User: What are the two sequences?

Expert: The target, a CheW-like domain-containing protein from Endozoicomonas, is: MSTAHTSPFEALVELDARISQNAFEPPEKQTRVESWNGVGFTLNDQQFAVQIGEVTEILPVPSTTPLPGVHPWAKGVSNVRGRLLPIIDLGEFLGKTRDNRESANRIMIVEQGELSVGLIVDEVQGMVHFSTSQFSDAVPDQLFDEVKPFTVGQYHQDKDYLVFNTQLLVNDSRFLKAAKE

The starting 64-residue minibinder is: SMSIYELYAAYNRAADFVRENPGPEYIDEFIKMLKSLGQEHPDTFSAEDVDRLAKEFLDEVKSR

Computed backbone of the complex, before any changes:
């Protein structure tokens, strides 16, 4: 399928535009409504979404070997298909105490340049699809201060999805200082 | 101070080195050695240590 990235929303908008055109002319004029496709995940009982292009893979949390000289939230490395993947507990990075919920946890693999990083999140729900008209750049006042720098807005659909930007995370000065004493 | 990317890049360079010399079956042993040595020196472990330890690990394996 050459249009594997085309969302159902785009297809519906295209059909609607053809029907809505003037009845005196053929309905060939196509209008595309911008869409946003991502992956839904939860962190500390809050619903997030990350754009699909920011996550390359989702895996169960792999066996991880702790390494010295890093903050506790930098859990260590995992040997994934012969490459060492750094494993970061996103909840711990954001200052949250993790409960024993390991069965639902997943890593989301994010790439920046040549480096891949596995981010532990509480749960992944799978693909989400929004119209850009559902977007608001306001975030709830009650959102934890620690996650606000990485939250760029929200989509309002069946529930509210806080949009998480992984590039803001992986370029954050505190995230970058994993190697300490 | 060293960034997380510099540290994990060093880990991956060292793992690539160990994969080629003495071989990929030694990667997990190498990682365990890094953990053990870092527990002995938790305040001073650096990316340069990781690179150096990969070479020392190869020398140790060759002496077996």
């Amino acid at each position: 399928m050459s249009t594997a990235h085309t969302s159902p929303f785009e297809a519906l908008v295209e059909l609607d535009a053809r029907i809505s055109q003037n009845a005196f002319e053929p309905p060939e004029k196509q209008t595309r409504v911008e869409s946003w496709n991502g992956v839904g995940f939860t962190l500390n009982d809050q619903q997030f979404a990350v754009q699909i292009g920011e996550v390359t893979e989702i895996l169960p949390v792999p066996s991880t070997t702790p390494l010295p000289g890093v903050h506790p939230w930098a859990k260590g490395v995992s040997n994934v298909r012969g490459r060492l993947l750094p494993i970061i507990d996103l909840g711990e990075f954001l200052g949250k105490t993790r409960d024993n919920r390991e069965s639902a946890n997943r890593i989301m693999i994010v790439e920046q340049g040549e480096l891949s990083v596995g981010l532990i999140v509480d749960e992944v729900q799978g693909m989400v699809h929004f119209s850009t008209s559902q977007f608001s750049d306001a975030v709830p006042d009650q959102l934890f201060d620690e996650v606000k720098p990485f939250t760029v807005g929200q989509y309002h659909q069946d529930k509210d999805y806080l949009v998480f930007n992984t590039q803001l995370l992986v370029n954050d000065s505190r995230f970058l200082k994993a190697a300490k004493e | 101070s060293m960034s997380i990317y510099e540290l994990y890049a060093a880990y991956n360079r060292a793992a690539d080195f160990v994969r080629e010399n003495p071989g990929p079956e030694y990667i997990d042993e190498f990682i365990k050695m890094l953990k053990s040595l870092g527990q002995e020196h938790p305040d001073t472990f650096s990316a340069e240590d990781v690179d150096r330890l990969a070479k020392e690990f190869l020398d140790e394996v060759k002496s077996r």

User: Where is the site?

Expert: It spans target strands around Val77, Leu84, Pro86 and Val117, loops around Pro68 and Trp73, and a helix bearing Phe175. All structures and outcomes here are computed, and none is measured. The starting binder has no reliable placement.

User: Is the mutant with Tyr11Met and Ala15Asp, in the binder's first helix, better, worse or a tie?

Expert: Far better, by prediction, so it becomes the current lead. The binder now docks, with Met11 against the target's Leu67, Val77, Leu84 and Pro86. Asp15 meets Arg83 and hydrogen-bonds to Leu84's backbone. Flexible methionine plausibly suits that greasy patch, and aspartate its positive edge, but neither swap is tested alone.

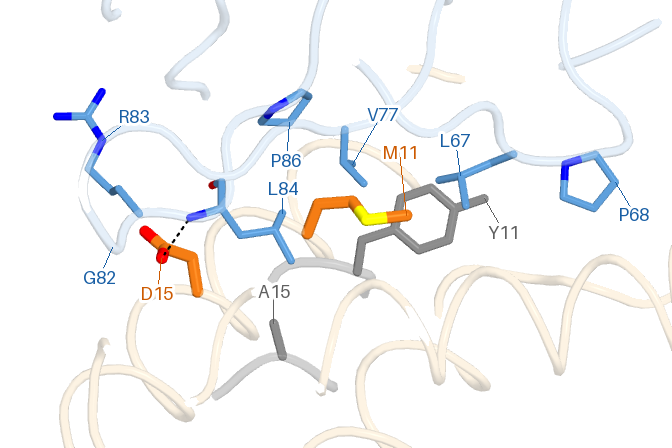
Tyr11Met and Ala15Asp near Val77, Arg83 and Leu84, with old side chains gray, new ones orange and target residues blue. Throughout, dashed lines are the polar contacts of just the one model drawn; only those that persist from model to model count as bonds in the text.

User: What is expected of Tyr5Lys with Tyr8Ile?

Expert: Likely comparable binding, so neither is kept. Lys5 retains tyrosine's contacts with the target's Leu115, Leu176 and Phe175 backbone, adding a hydrogen bond to Asn171. Ile8 gives up tyrosine's bond to the target's Ile87 backbone but reaches Leu115, Val117 and Phe175. Gains and losses may cancel.

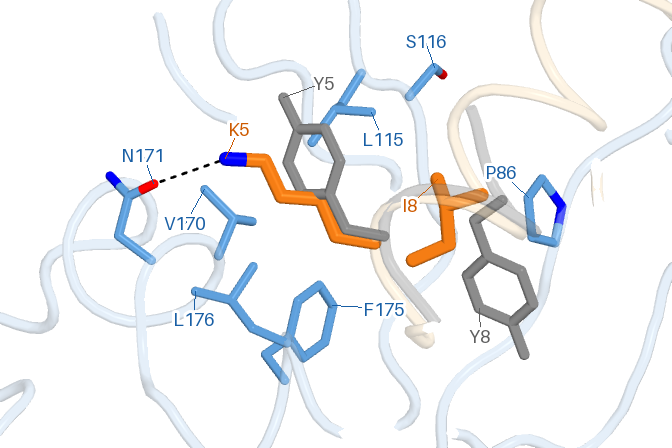
Tyr5Lys and Tyr8Ile near target Pro86, Leu115 and Asn171.

User: Is Ile4Leu with Ile31Thr neutral?

Expert: No, it is predicted to be severely detrimental, with no reliable docking. Ile4 lies against the target's Trp73 and Phe175, while Ile31, in the second helix, covers Val77 and Leu84. Altered branching or added polarity could spoil these hydrophobic fits.

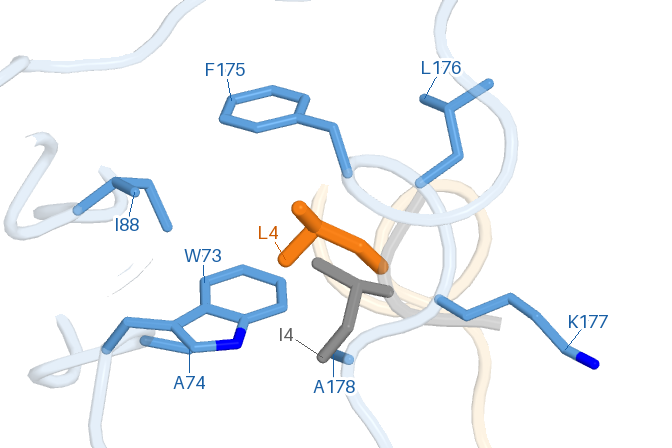
Ile4Leu near target Trp73, Ile88 and Phe175.

User: Does Gly38Met give the target a stronger partner?

Expert: No, a much weaker one in the prediction, without a settled position. Gly38, in the second helix, only grazes the target's Pro68, so there may be no room for a long side chain.

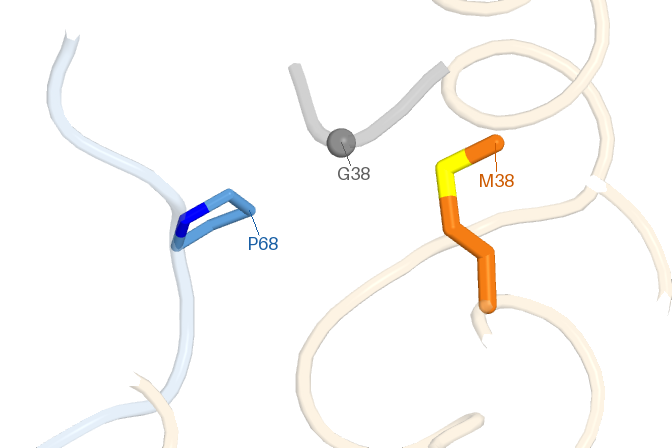
Gly38Met, overlaid on the earlier pose, beside target Pro68.

User: Would Arg19Phe with Phe30Gln tighten or loosen the grip?

Expert: Loosen it greatly, as modelled, leaving the placement uncertain. Arg19 touches the target's Gly82 and Arg83, and Phe30 rests on Leu84. Glutamine may cover that leucine poorly, though Phe19 could also be responsible.

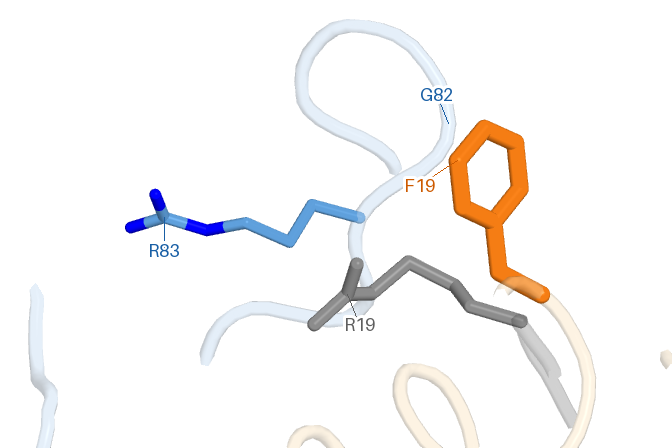
Arg19Phe, overlaid on the earlier pose, near target Gly82 and Arg83.

User: Is binding better after Arg13Gln and Ile31Val?

Expert: No, it is predicted to be far worse, with no dependable pose. Arg13 merely brushes the target's Glu114, whereas Ile31 spans Thr65, Val77, Ser78, Asn79 and Leu84. Both Ile31 replacements are smaller, suggesting its bulk matters, but each comes with another swap.

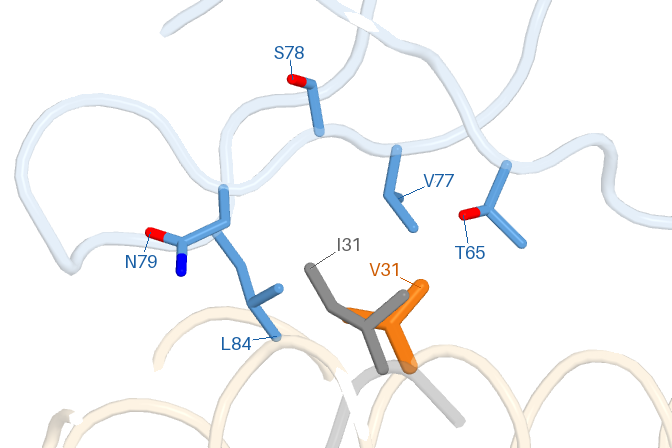
Ile31Val near target Thr65, Val77 and Leu84.

User: How would you tag Pro24Tyr with Lys35Met?

Expert: Far worse, computationally, and the docking is lost. Pro24, early in the second helix, touches the target's Gly82, and Lys35 leans on Thr65. These modest contacts do not explain so large a drop.

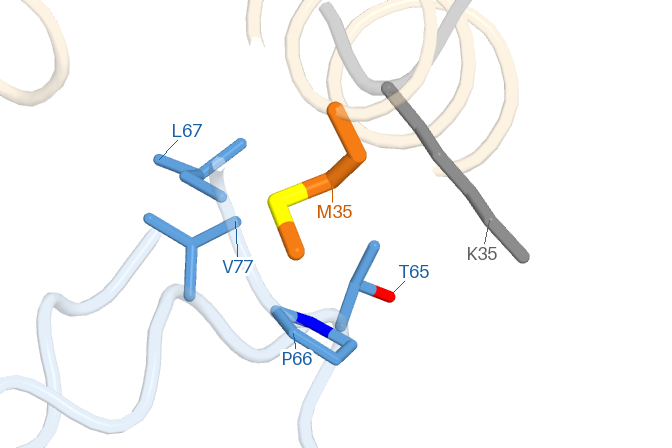
Lys35Met, overlaid on the earlier pose, near target Thr65 and Leu67.

User: What is the outlook for Leu7Phe with Tyr8Ile?

Expert: Likely improved, and both enter the current lead. Leu7 hardly reaches the target's Val70, but Phe7 lies across Ala74, Gly76, Pro86 and Ile88, much of it ground Tyr8 held. Ile8 turns to Leu115, Val117 and Val170. The pair seems to share the hydrophobic surface better, although the binder's Ile4 loses its backbone bond to Phe175.

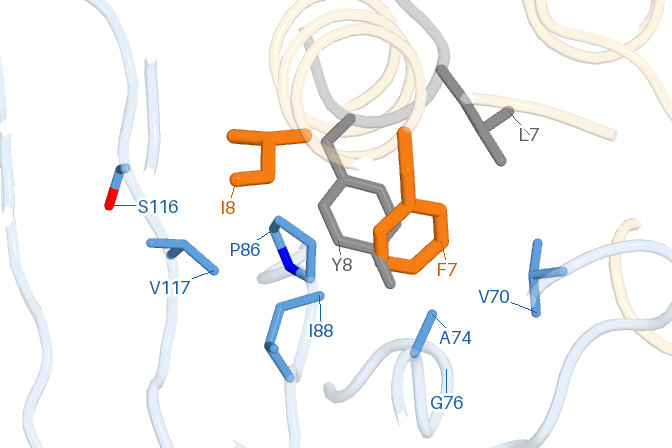
Leu7Phe and Tyr8Ile near target Ala74, Pro86, Ile88 and Val117.

User: Are Phe7Thr and Pro42Trp neutral together?

Expert: No, they are expected to be very harmful. Thr7 makes no lasting contact, abandoning the ring's patch around the target's Pro86 and Ile88. In a binder loop, Trp42 meets the target's Pro68 where proline only skimmed Gly69. Losing the ring is the likelier cause.

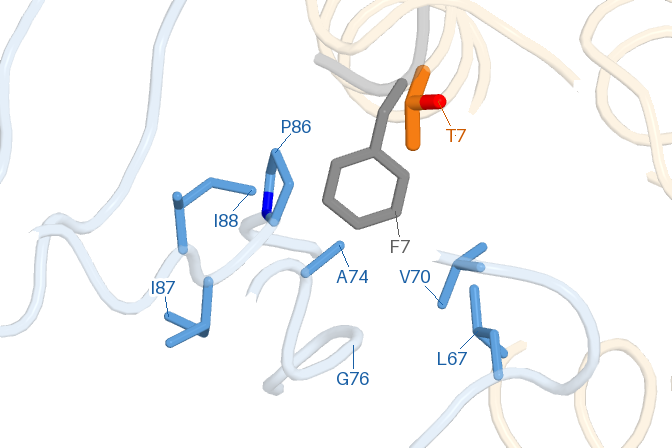
Phe7Thr near target Ala74, Pro86 and Ile88.

User: Does Tyr5Lys alone make a stronger partner?

Expert: No, a far weaker one by prediction, with no trustworthy placement. In the current lead, Tyr5 rests on the target's Leu115 and Ser173, and lysine may replace its flat ring poorly. This swap was part of an earlier tie, so its effect appears to depend on neighbouring residues.

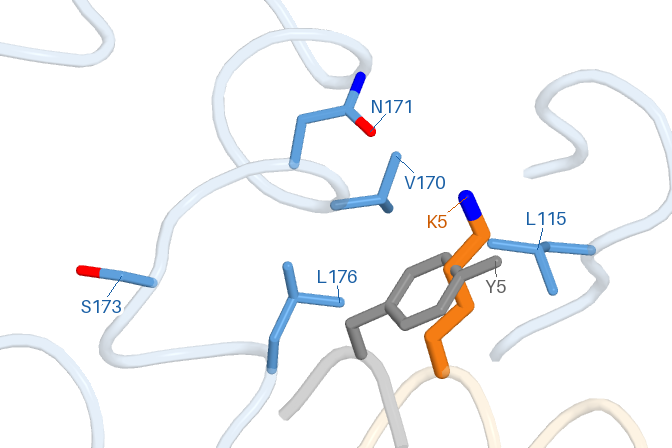
Tyr5Lys near target Leu115, Ser173 and Leu176.

User: Would Ile4Thr tighten the grip or loosen it?

Expert: Tighten it, the prediction says, making this mutant the current lead. Ile4 sits among the target's Trp73, Ile88, Phe93 and Leu169. Thr4 keeps Ile88, hydrogen-bonds to Trp73 and restores the backbone bond to Phe175. The binder's Ser1 and Met2 also gain bonds to the backbones of Ala179 and Gly69. A small polar residue apparently lets the binder's tip settle.

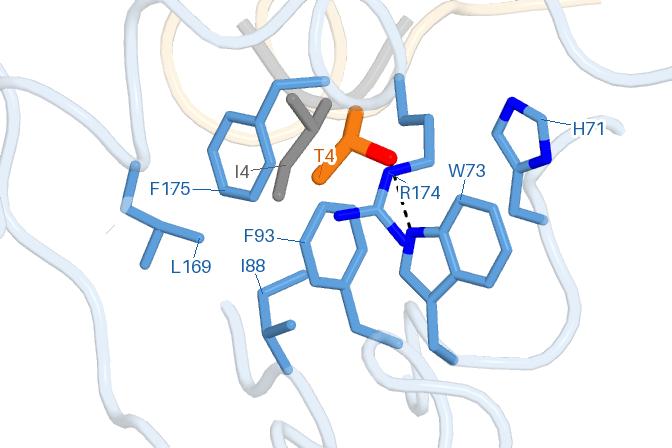
Ile4Thr near target Trp73, Ile88 and Phe175.

User: Is binding better with Met2Gln and Asp28Glu?

Expert: No, the modelled result is far worse, with no clear docking. Met2 touches the target's Val70, and Asp28, in the second helix, hydrogen-bonds to Asn79. Glutamine is less greasy and glutamate may overreach, so either could matter.

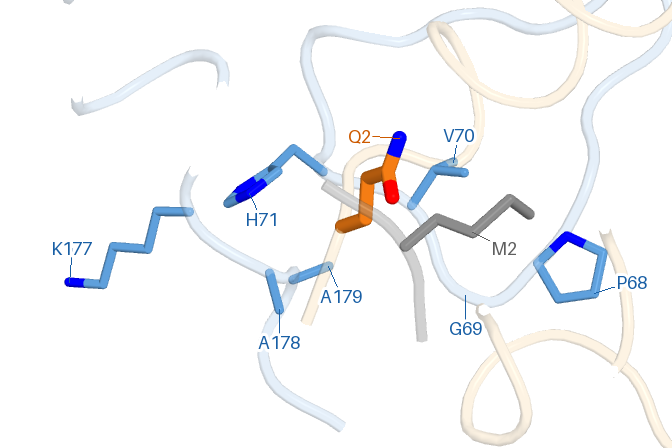
Met2Gln, overlaid on the earlier pose, near target Gly69, Val70 and Ala179.

User: Better, worse or a tie for Arg19Glu?

Expert: A predicted tie, so Arg19 stays. Glutamate still touches the target's Arg83 and removes the pairing of two positive charges. That brings no evident gain, perhaps because water screens charges at this edge.

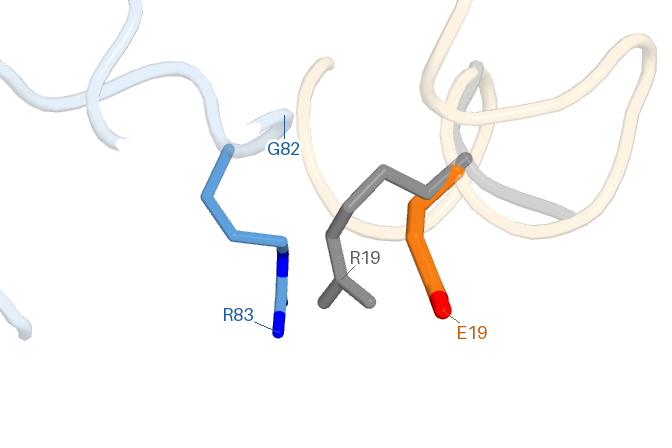
Arg19Glu near target Gly82 and Arg83.

User: How should Ala14Glu with Asp15Glu compare?

Expert: Likely much impaired, with no stable placement. Ala14 lies just within reach of the target's Leu84, whose backbone Asp15 bonds. Glu14 may crowd the leucine with a charge, or the longer Glu15 may miss that bond.

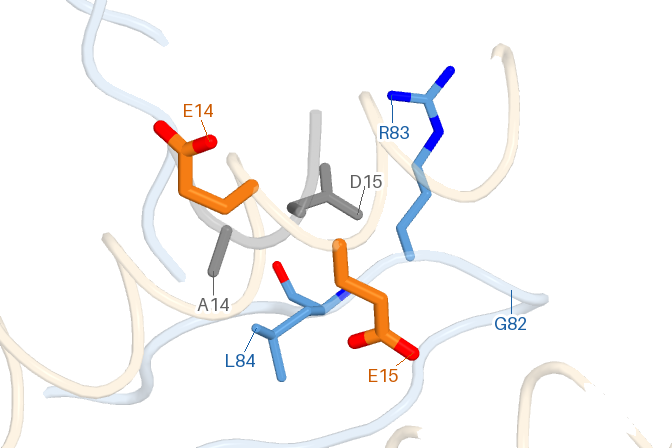
Ala14Glu and Asp15Glu, overlaid on the earlier pose, near target Arg83 and Leu84.

User: Is Thr4Leu a neutral swap?

Expert: No, it is detrimental in the prediction. Leucine reaches the target's Phe93 and Leu169, as isoleucine did, but loses the hydrogen bonds to Trp73 and Phe175. The binder's Ser1 and Met2 also lose bonds. Here, polar anchoring seems worth more than extra hydrophobic contact.

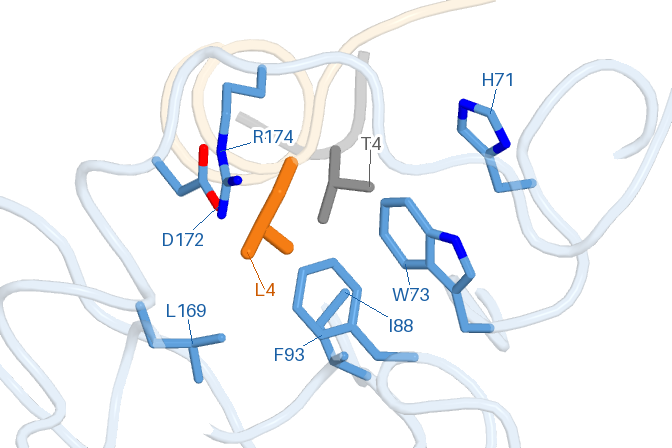
Thr4Leu near target Trp73, Phe93 and Leu169.

User: Do Tyr5Gln and Asn12His yield a stronger partner?

Expert: No, a much weaker one is expected, with uncertain docking. Tyr5 covers the target's Leu115 and Leu176, and Asn12 hydrogen-bonds to Ser116's backbone. Glutamine offers less nonpolar surface, while histidine may misplace the bond.

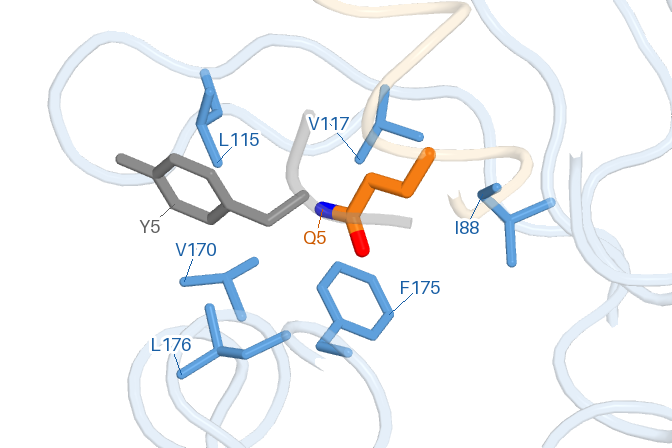
Tyr5Gln, overlaid on the earlier pose, near target Leu115 and Leu176.

User: Tighter or looser with Ile8Gln and Asn12Leu?

Expert: Far looser, as computed, and no pose is convincing. Gln8 would put an amide among the target's Pro86, Ile88, Val117 and Phe175, while Leu12's side chain cannot bond to Ser116. Both look mismatched, and their effects cannot be separated.

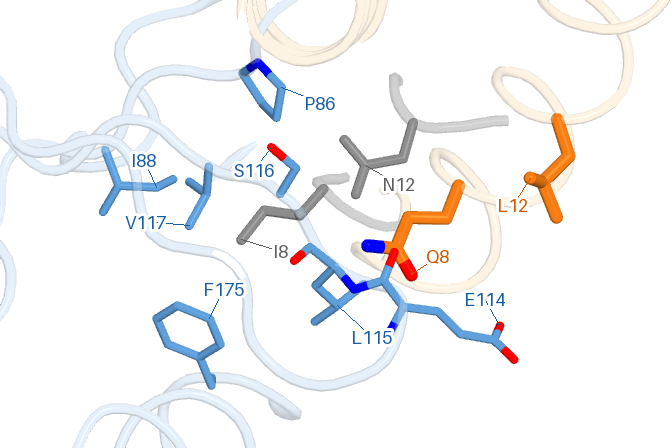
Ile8Gln and Asn12Leu, overlaid on the earlier pose, near target Pro86, Ser116 and Val117.

User: Does binding improve after Asn12Asp and Gly38Asn?

Expert: No, it is predicted to be far worse, again without reliable docking. Aspartate lacks the amide hydrogens that Asn12 probably donates to the target's Ser116 backbone. Asn38 may also crowd the target's Pro68, as proposed for methionine.

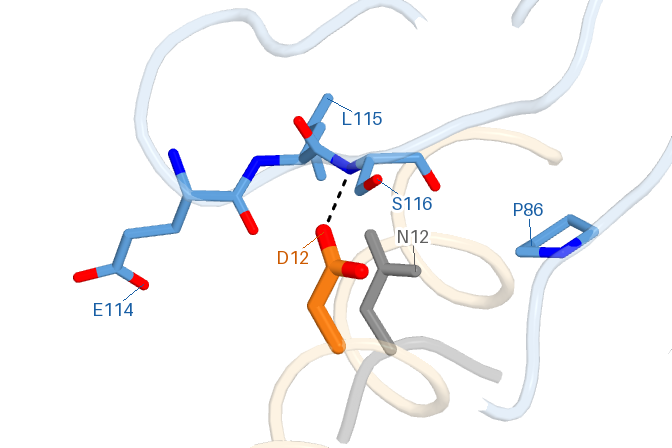
Asn12Asp near target Glu114, Leu115 and Ser116.

User: Which design is best overall?

Expert: The one carrying Ile4Thr, Leu7Phe, Tyr8Ile, Tyr11Met and Ala15Asp. It is predicted to bind far better than the start, with a confidently modelled interface: SMSTYEFIAAMNRADDFVRENPGPEYIDEFIKMLKSLGQEHPDTFSAEDVDRLAKEFLDEVKSR

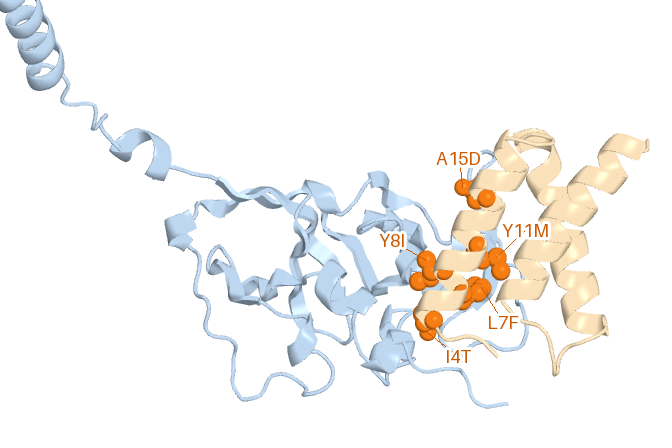
The final complex, with the target pale blue, the binder pale orange and changed side chains as orange spheres.

User: What does this target want from a binder?

Expert: The predictions favor a hydrophobic stripe on the binder's first helix, with aromatic Phe7, branched Ile8 and flexible Met11 covering the target around Val77, Pro86, Ile88 and Val117. Tyr5's ring covers the target's Leu115, while Phe30 and Ile31 extend the hydrophobic face over Leu84.

Around that stripe, they favor short hydrogen-bonding side chains: Thr4 for the target's Trp73, Asn12 for Ser116, Asp15 for Leu84 and Asp28 for Asn79. The evidence is clearest for Thr4, since most other positions change only in pairs.

They disfavor polar residues in the stripe, leucine at binder position 4, a long side chain at 38 and, less certainly, shrinking Ile31 or lengthening the aspartates. Reversing the charge at binder position 19 offers no predicted advantage.